Side-chain changes in a minibinder against profilin

This site on profilin, an actin-binding protein, sets exposed hydrophobic side chains and strand backbone among arginines and lysines. A binder has to cover the nonpolar patch while accommodating the charges and hydrogen-bonding groups around it.

Target sequence: MSWNTYVENLENTSGVTKAAIYGLDGSPWAASQGWTATPKQIQDIVKAFADPSSLRASGIWLGEDKYFFLSSDSEVMRGKKGQNGVHICKTKSAIIIGYYEDPIQPGQCAKEVENVAEYLKGQNY

Starting binder, 64 residues: QTARELGEERYERIMREFGKYLTEEKKKYLAEEVQKAIEKVEEEGASVDEMDKDIERAMVKVLR

Predicted starting complex, target first:
Amino acid sequence: MSWNTYVENLENTSGVTKAAIYGLDGSPWAASQGWTATPKQIQDIVKAFADPSSLRASGIWLGEDKYFFLSSDSEVMRGKKGQNGVHICKTKSAIIIGYYEDPIQPGQCAKEVENVAEYLKGQNY
Amino acid sequence: QTARELGEERYERIMREFGKYLTEEKKKYLAEEVQKAIEKVEEEGASVDEMDKDIERAMVKVLR
Repeated sequence: MSWNTYVENLENTSGVTKAAIYGLDGSPWAASQGWTATPKQIQDIVKAFADPSSLRASGIWLGEDKYFFLSSDSEVMRGKKGQNGVHICKTKSAIIIGYYEDPIQPGQCAKEVENVAEYLKGQNY
Repeated sequence: QTARELGEERYERIMREFGKYLTEEKKKYLAEEVQKAIEKVEEEGASVDEMDKDIERAMVKVLR
């Protein structure tokens, strides 16, 4: 299954409006049309999984959008901009991002993105 | 900067960003959880990182 197929499957669920997958160095593996996050923005997110202090202060920047930093642990990071938001999962090789818009609830997006992350971990990614 | 100042500043930023989306009950809940997190640092030896995580858990709960 190609990386583009994972993104297409996510954006065809009821819980995800756009999706993207990156390597930990910030290189794009696949992204929904219109998704414009930069390698530097992804690298900052990867660093923040170990120490979120910078993103707690600055917010999570993805493309032209700033998401308020809600929370993170070693594998999951959550951001919100108004009623829209992002759910971000980290595996040993990849960053998986789901973007959702109101009226989709954060938990709906979380479920879909975490399912992909768990599958990739089972494939040694 | 003290734990109280950090925690209260965090609460004010959350209210500035999301206050219009929160009911009074959710605002009260968040205020109470922030106060508890501050008190853990001041009275029980918790770290500021633990305070941040407690506040973040409360924030996720009111914004989900």

The binder meets the site with helices 1 and 3. All structures and binding effects described here are computed predictions, not laboratory measurements. Each mutant is made from and compared with the baseline, the best design so far, and mutations always refer to the binder.

Mutant 1. F18W, in helix 1, is expected to hurt greatly. The phenylalanine rests against target F68 and K80, whereas the tryptophan mutant cannot be placed reliably. The larger ring may not fit there.

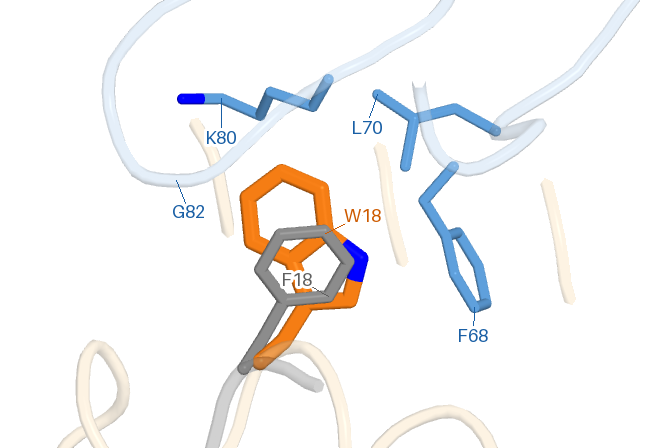
F18W overlaid on the baseline pose near target F68, L70 and K80, with the old side chain gray, the new one orange and target residues blue. In every panel, a dashed line is a polar contact in that particular model; only those that persist from model to model count as bonds in the text.

Mutant 2. Y21H, D52N and V60N together are expected to make little difference. Binder position 21 lets go of target G82 and Q83, and position 52 loses its salt bridge to target R56. Binder N60 trades contact with target R78 for a hydrogen bond to the backbone of target L70. Gains and losses may cancel.

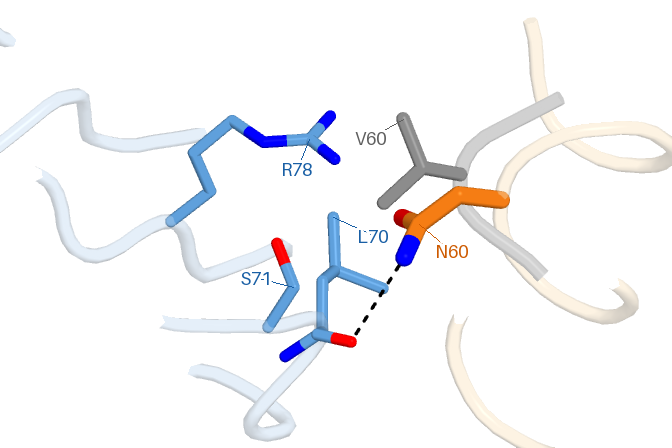
V60N beside target L70, S71 and R78.

Mutant 3. D52Y, in helix 3, is expected to help greatly and joins the baseline. The tyrosine gives up a salt bridge but still lies against target R56, plausibly because an aromatic ring suits arginine's flat, charged end. Binder R10 and R13 also gain hydrogen bonds to the target backbone at F69 and A57, respectively.

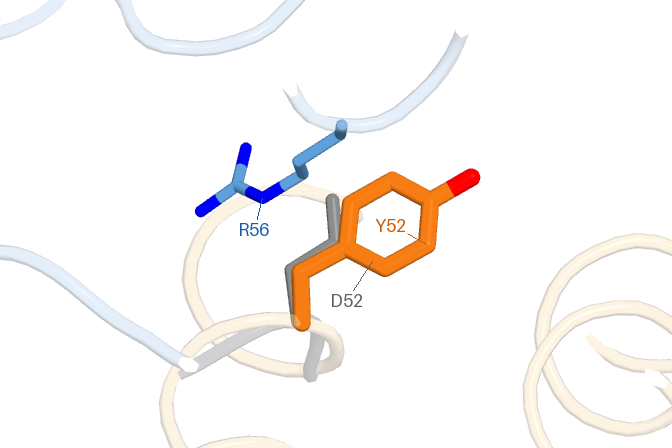
D52Y beside target R56.

Mutant 4. E56N, in helix 3, is expected to hurt badly. Binder E56 forms a salt bridge with target R56 and lies along target F69, L70 and S71. The shorter, neutral asparagine makes only a hydrogen bond to the backbone of that F69, apparently a poor exchange.

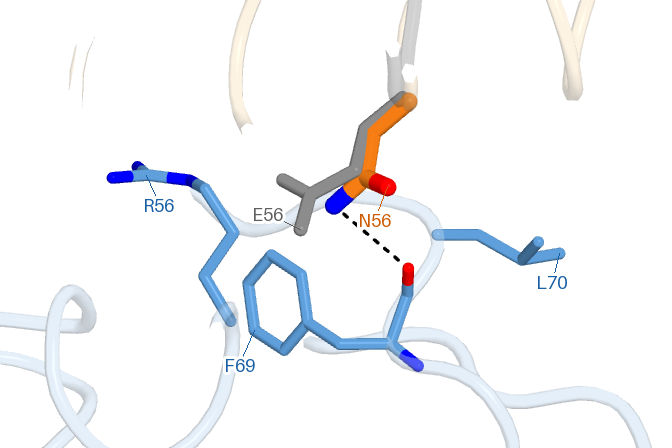
E56N with target R56, F69 and L70, the baseline overlaid on the new pose.

Mutant 5. R64Q, at the binder's C-terminus, is expected to help and is carried forward. The arginine only grazes target P106, while glutamine settles against it, and binder F18 gains contact with target L70. Removing a positive charge near a basic surface may also contribute.

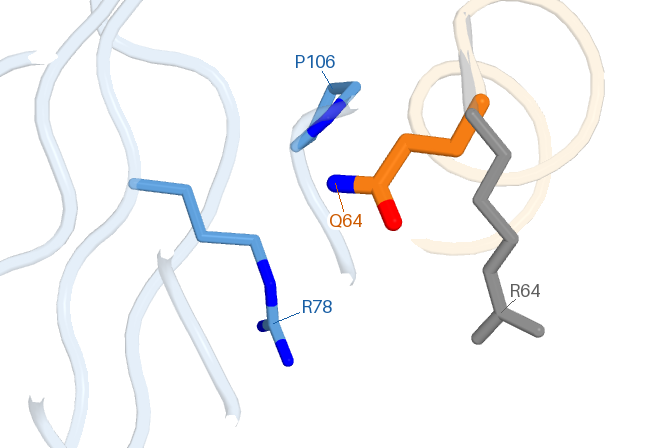
R64Q near target R78 and P106.

Mutant 6. With K61R, in helix 3, predicted binding is about unchanged, and the baseline stays. Neither side chain holds a contact with the target, and the charge is conserved.

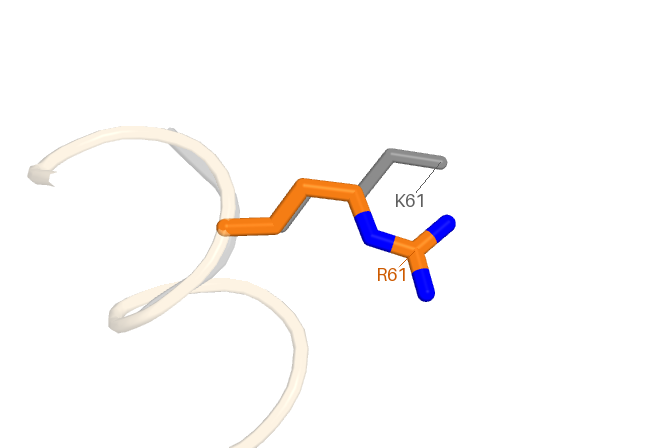
K61R, with no target residue close enough to draw.

Mutant 7. E43K, in helix 2, is expected neither to help nor to hurt. Neither residue engages profilin, which probably explains why even a charge reversal is tolerated. It is not kept.

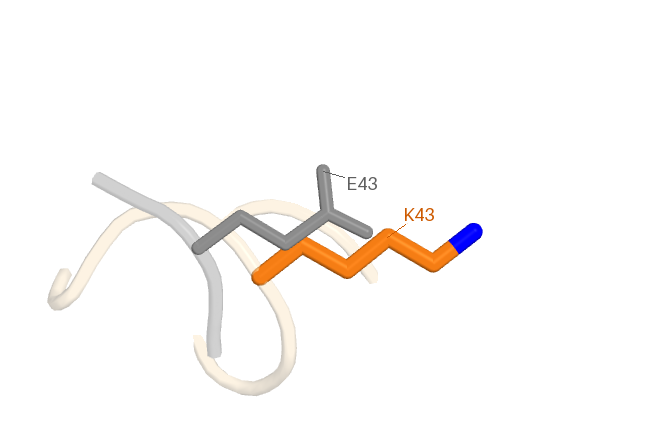
E43K, with no target residue within drawing range.

Mutant 8. Combining R10Y, I14F and E56V is expected to hurt. Binder Y10 hydrogen-bonds to the target backbone at F69 and L70, and binder F14 keeps contact with target F68. Valine at binder position 56 touches target L70 but cannot form the salt bridge to target R56. That loss is a plausible cause, though the mutations are not separated.

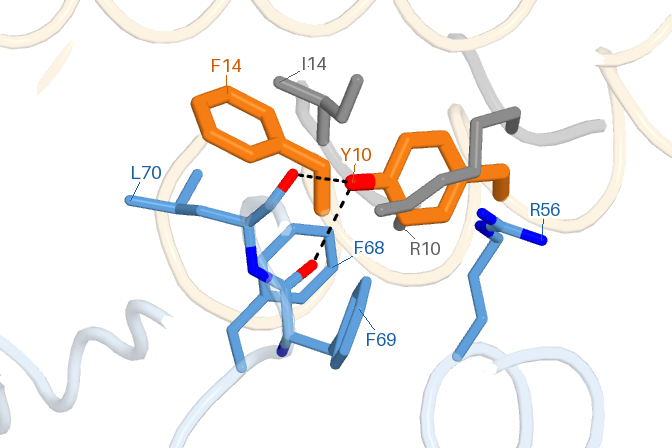
R10Y and I14F among target R56, F68, F69 and L70.

Mutant 9. E17R, in helix 1, is expected to hurt severely. The glutamate leans on target F68, and with arginine no dependable complex emerges. That contact alone does not explain so large an effect, though added positive charge may be unwelcome at this basic site.

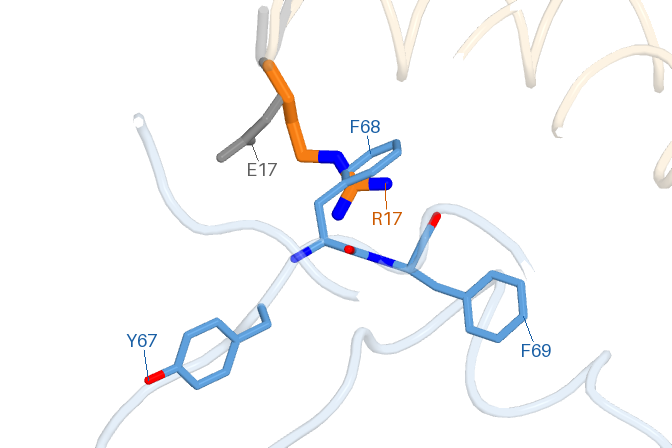
E17R overlaid on the baseline pose near target Y67, F68 and F69.

Mutant 10. R10M, I14V and E17G, all in helix 1, are expected to hurt greatly. Binder positions 10 and 17 lose touch with target F68, and the hydrogen bond from position 10 to the target backbone disappears, although binder V14 still reaches the ring. Glycine may also destabilize the helix, but the blame cannot be divided.

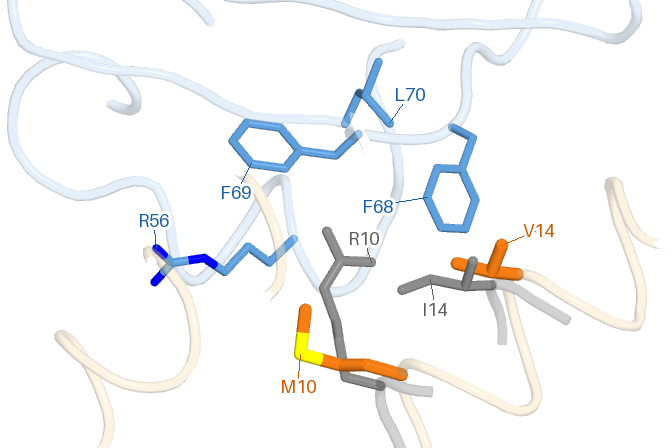
R10M and I14V with target R56, F68, F69 and L70.

Mutant 11. Together, E17R, Y52L and E56D are expected to hurt badly. The original residues contact target F68, R56 and the strand from F69 to S71, while the mutant's placement is uncertain. E17R is very damaging alone, so this says little about the other two mutations.

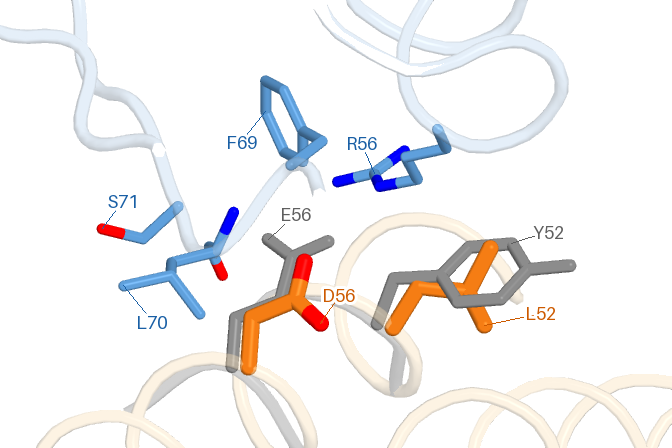
E56D and Y52L overlaid on the baseline pose near target R56, F69, L70 and S71.

Mutant 12. The set R13N, F18R and E56D is expected to hurt severely and leaves no trustworthy binding arrangement. In the baseline, binder R13 hydrogen-bonds to the backbone of target A57, binder F18 covers target F68, L70 and K80, and binder E56 pairs with target R56. Disturbing any of these could matter, perhaps especially by putting a charge on the nonpolar patch.

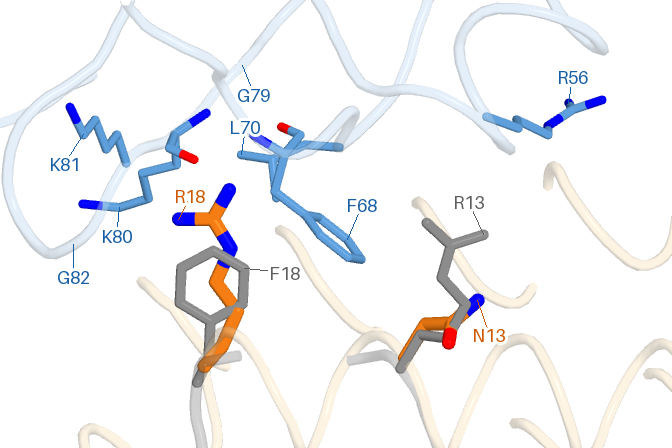
F18R and R13N overlaid on the baseline pose near target R56, F68, L70 and K80.

Mutant 13. E56Q is expected to hurt greatly. Glutamine still touches target F69 and L70, but a hydrogen bond replaces the salt bridge to target R56, and binder R10 shifts away from target F68 and F69. Because glutamine is nearly the size of glutamate, the comparison suggests that the negative charge itself matters.

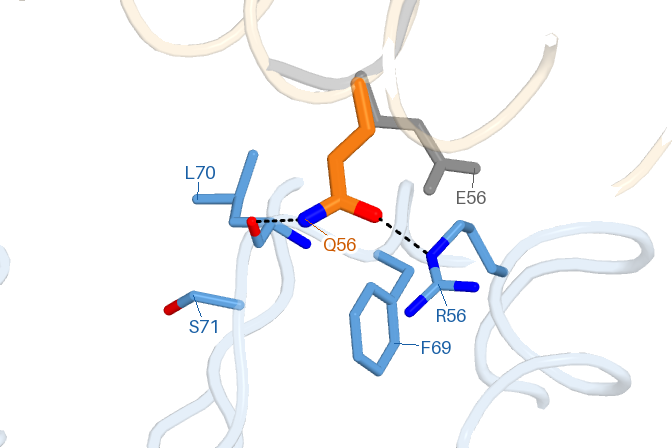
E56Q with target R56, F69, L70 and S71, the baseline overlaid on the new pose.

Mutant 14. Y52Q is expected to hurt. Glutamine still meets target R56, but binder R10 loses contact with target F68, as does binder F18 with target L70. Tyrosine outperforms both aspartate and glutamine here, which points to the value of its broad ring.

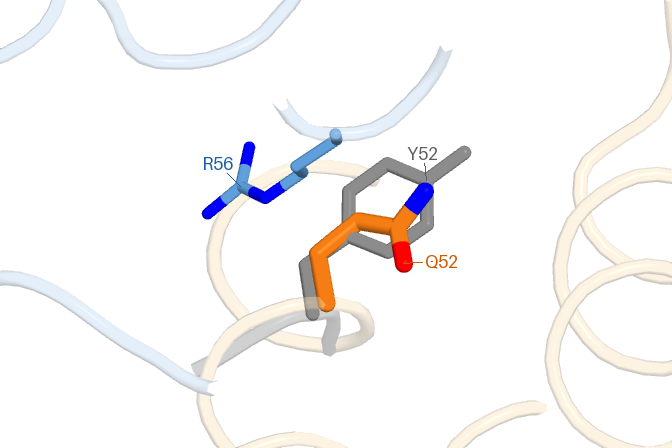
Y52Q beside target R56.

Mutant 15. T2S, I14F and K61R are jointly expected to help, and all three enter the baseline. Binder F14 reaches target L70 as well as F68, while binder E17 and F18 loosen on target F68 and L70, respectively. Binder positions 2 and 61 make no lasting contact, and K61R alone is neutral, so I14F is the likeliest contributor, though it is not isolated. Its partners in mutant 8 may mask a benefit.

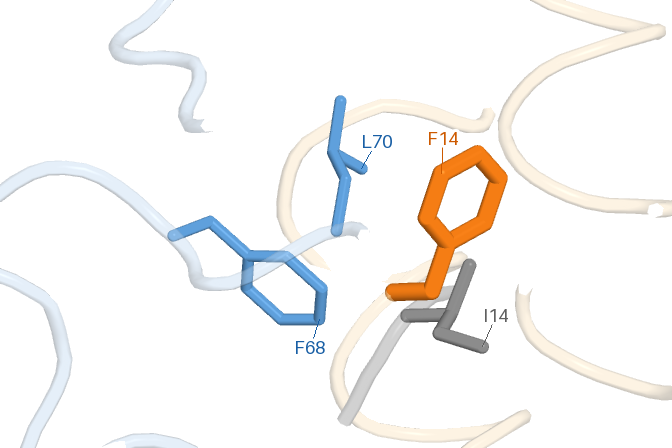
I14F beside target F68 and L70.

Mutant 16. E56R is expected to hurt badly. It replaces the acidic partner of target R56 with another arginine, and the binder no longer finds a well-defined position. Charge repulsion is a reasonable explanation, consistent with the cost of neutral residues here.

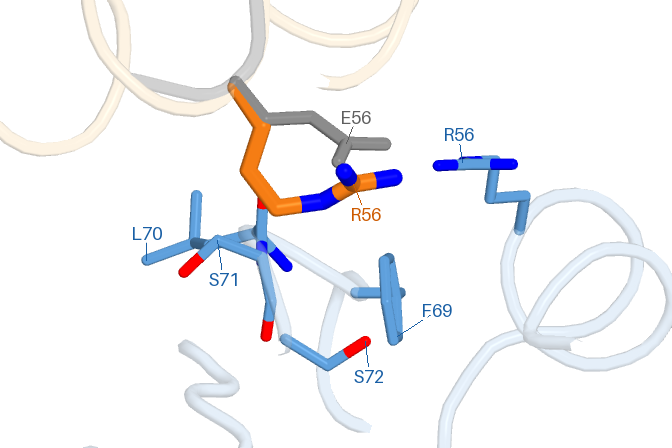
E56R overlaid on the baseline pose near target R56, L70 and S71.

Mutant 17. F14Y, E17W and E56K in combination are expected to hurt greatly, with no credible complex to inspect. A hydroxyl is added where binder F14 meets target F68 and L70, a bulky ring replaces a glutamate that only skims the target, and lysine removes the salt bridge to target R56. The last fits the pattern at binder position 56, but the others may contribute.

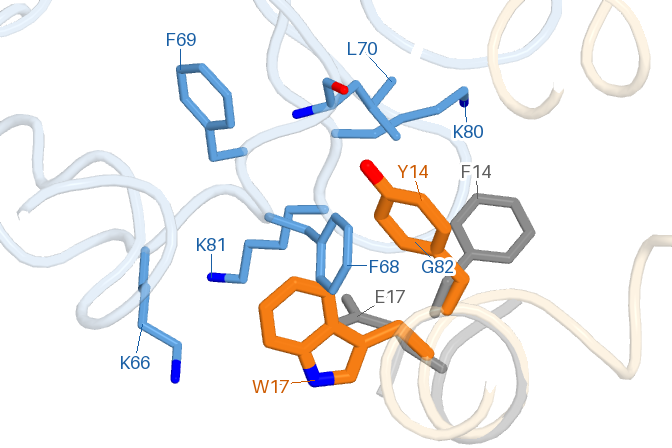
E17W and F14Y overlaid on the baseline pose near target F68, L70, K80 and K81.

Mutant 18. F18D is expected to hurt severely. The ring sits against target F68, K80 and G82, whereas aspartate merely brushes the last two. It forms no salt bridge with the lysine, suggesting that this position needs nonpolar surface more than an opposite charge.

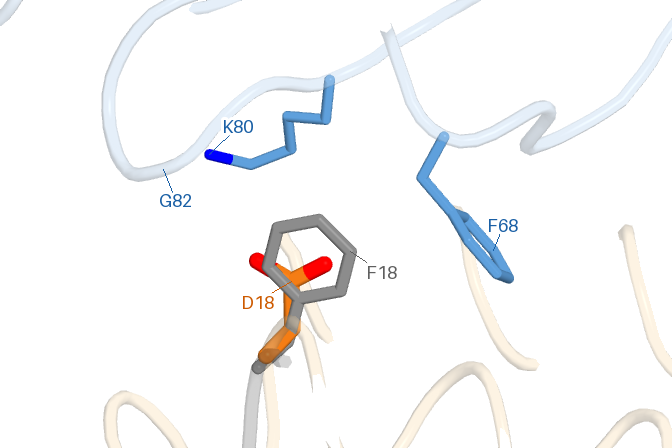
F18D near target F68, K80 and G82.

The best design is mutant 15, which carries T2S, I14F, D52Y, K61R and R64Q and is predicted to bind far better than the start.

Final sequence: QSARELGEERYERFMREFGKYLTEEKKKYLAEEVQKAIEKVEEEGASVDEMYKDIERAMVRVLQ

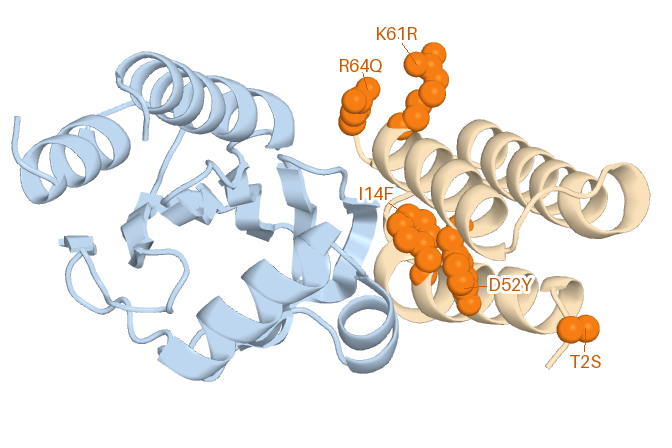
The final complex, with profilin pale blue, the binder pale orange and side chains that differ from the start as orange spheres.

The predictions favor a binder that meets target R56 with both a glutamate at position 56 and a tyrosine at position 52, alongside a salt bridge from binder D49. Over the patch formed by target F68, L70 and K80, they favor phenylalanine at binder position 18 and probably at 14. Binder R10 and R13 supply hydrogen bonds to the target backbone, and binder Y21, V60 and L63 extend the contact, although none of these is tested alone. Glutamine is preferred to arginine at binder position 64.

On the binder, the predictions argue against neutral or positive residues at 56, tryptophan or aspartate at 18, and arginine at 17. The mutations at 43 and 61, away from the interface, are expected to do little on their own.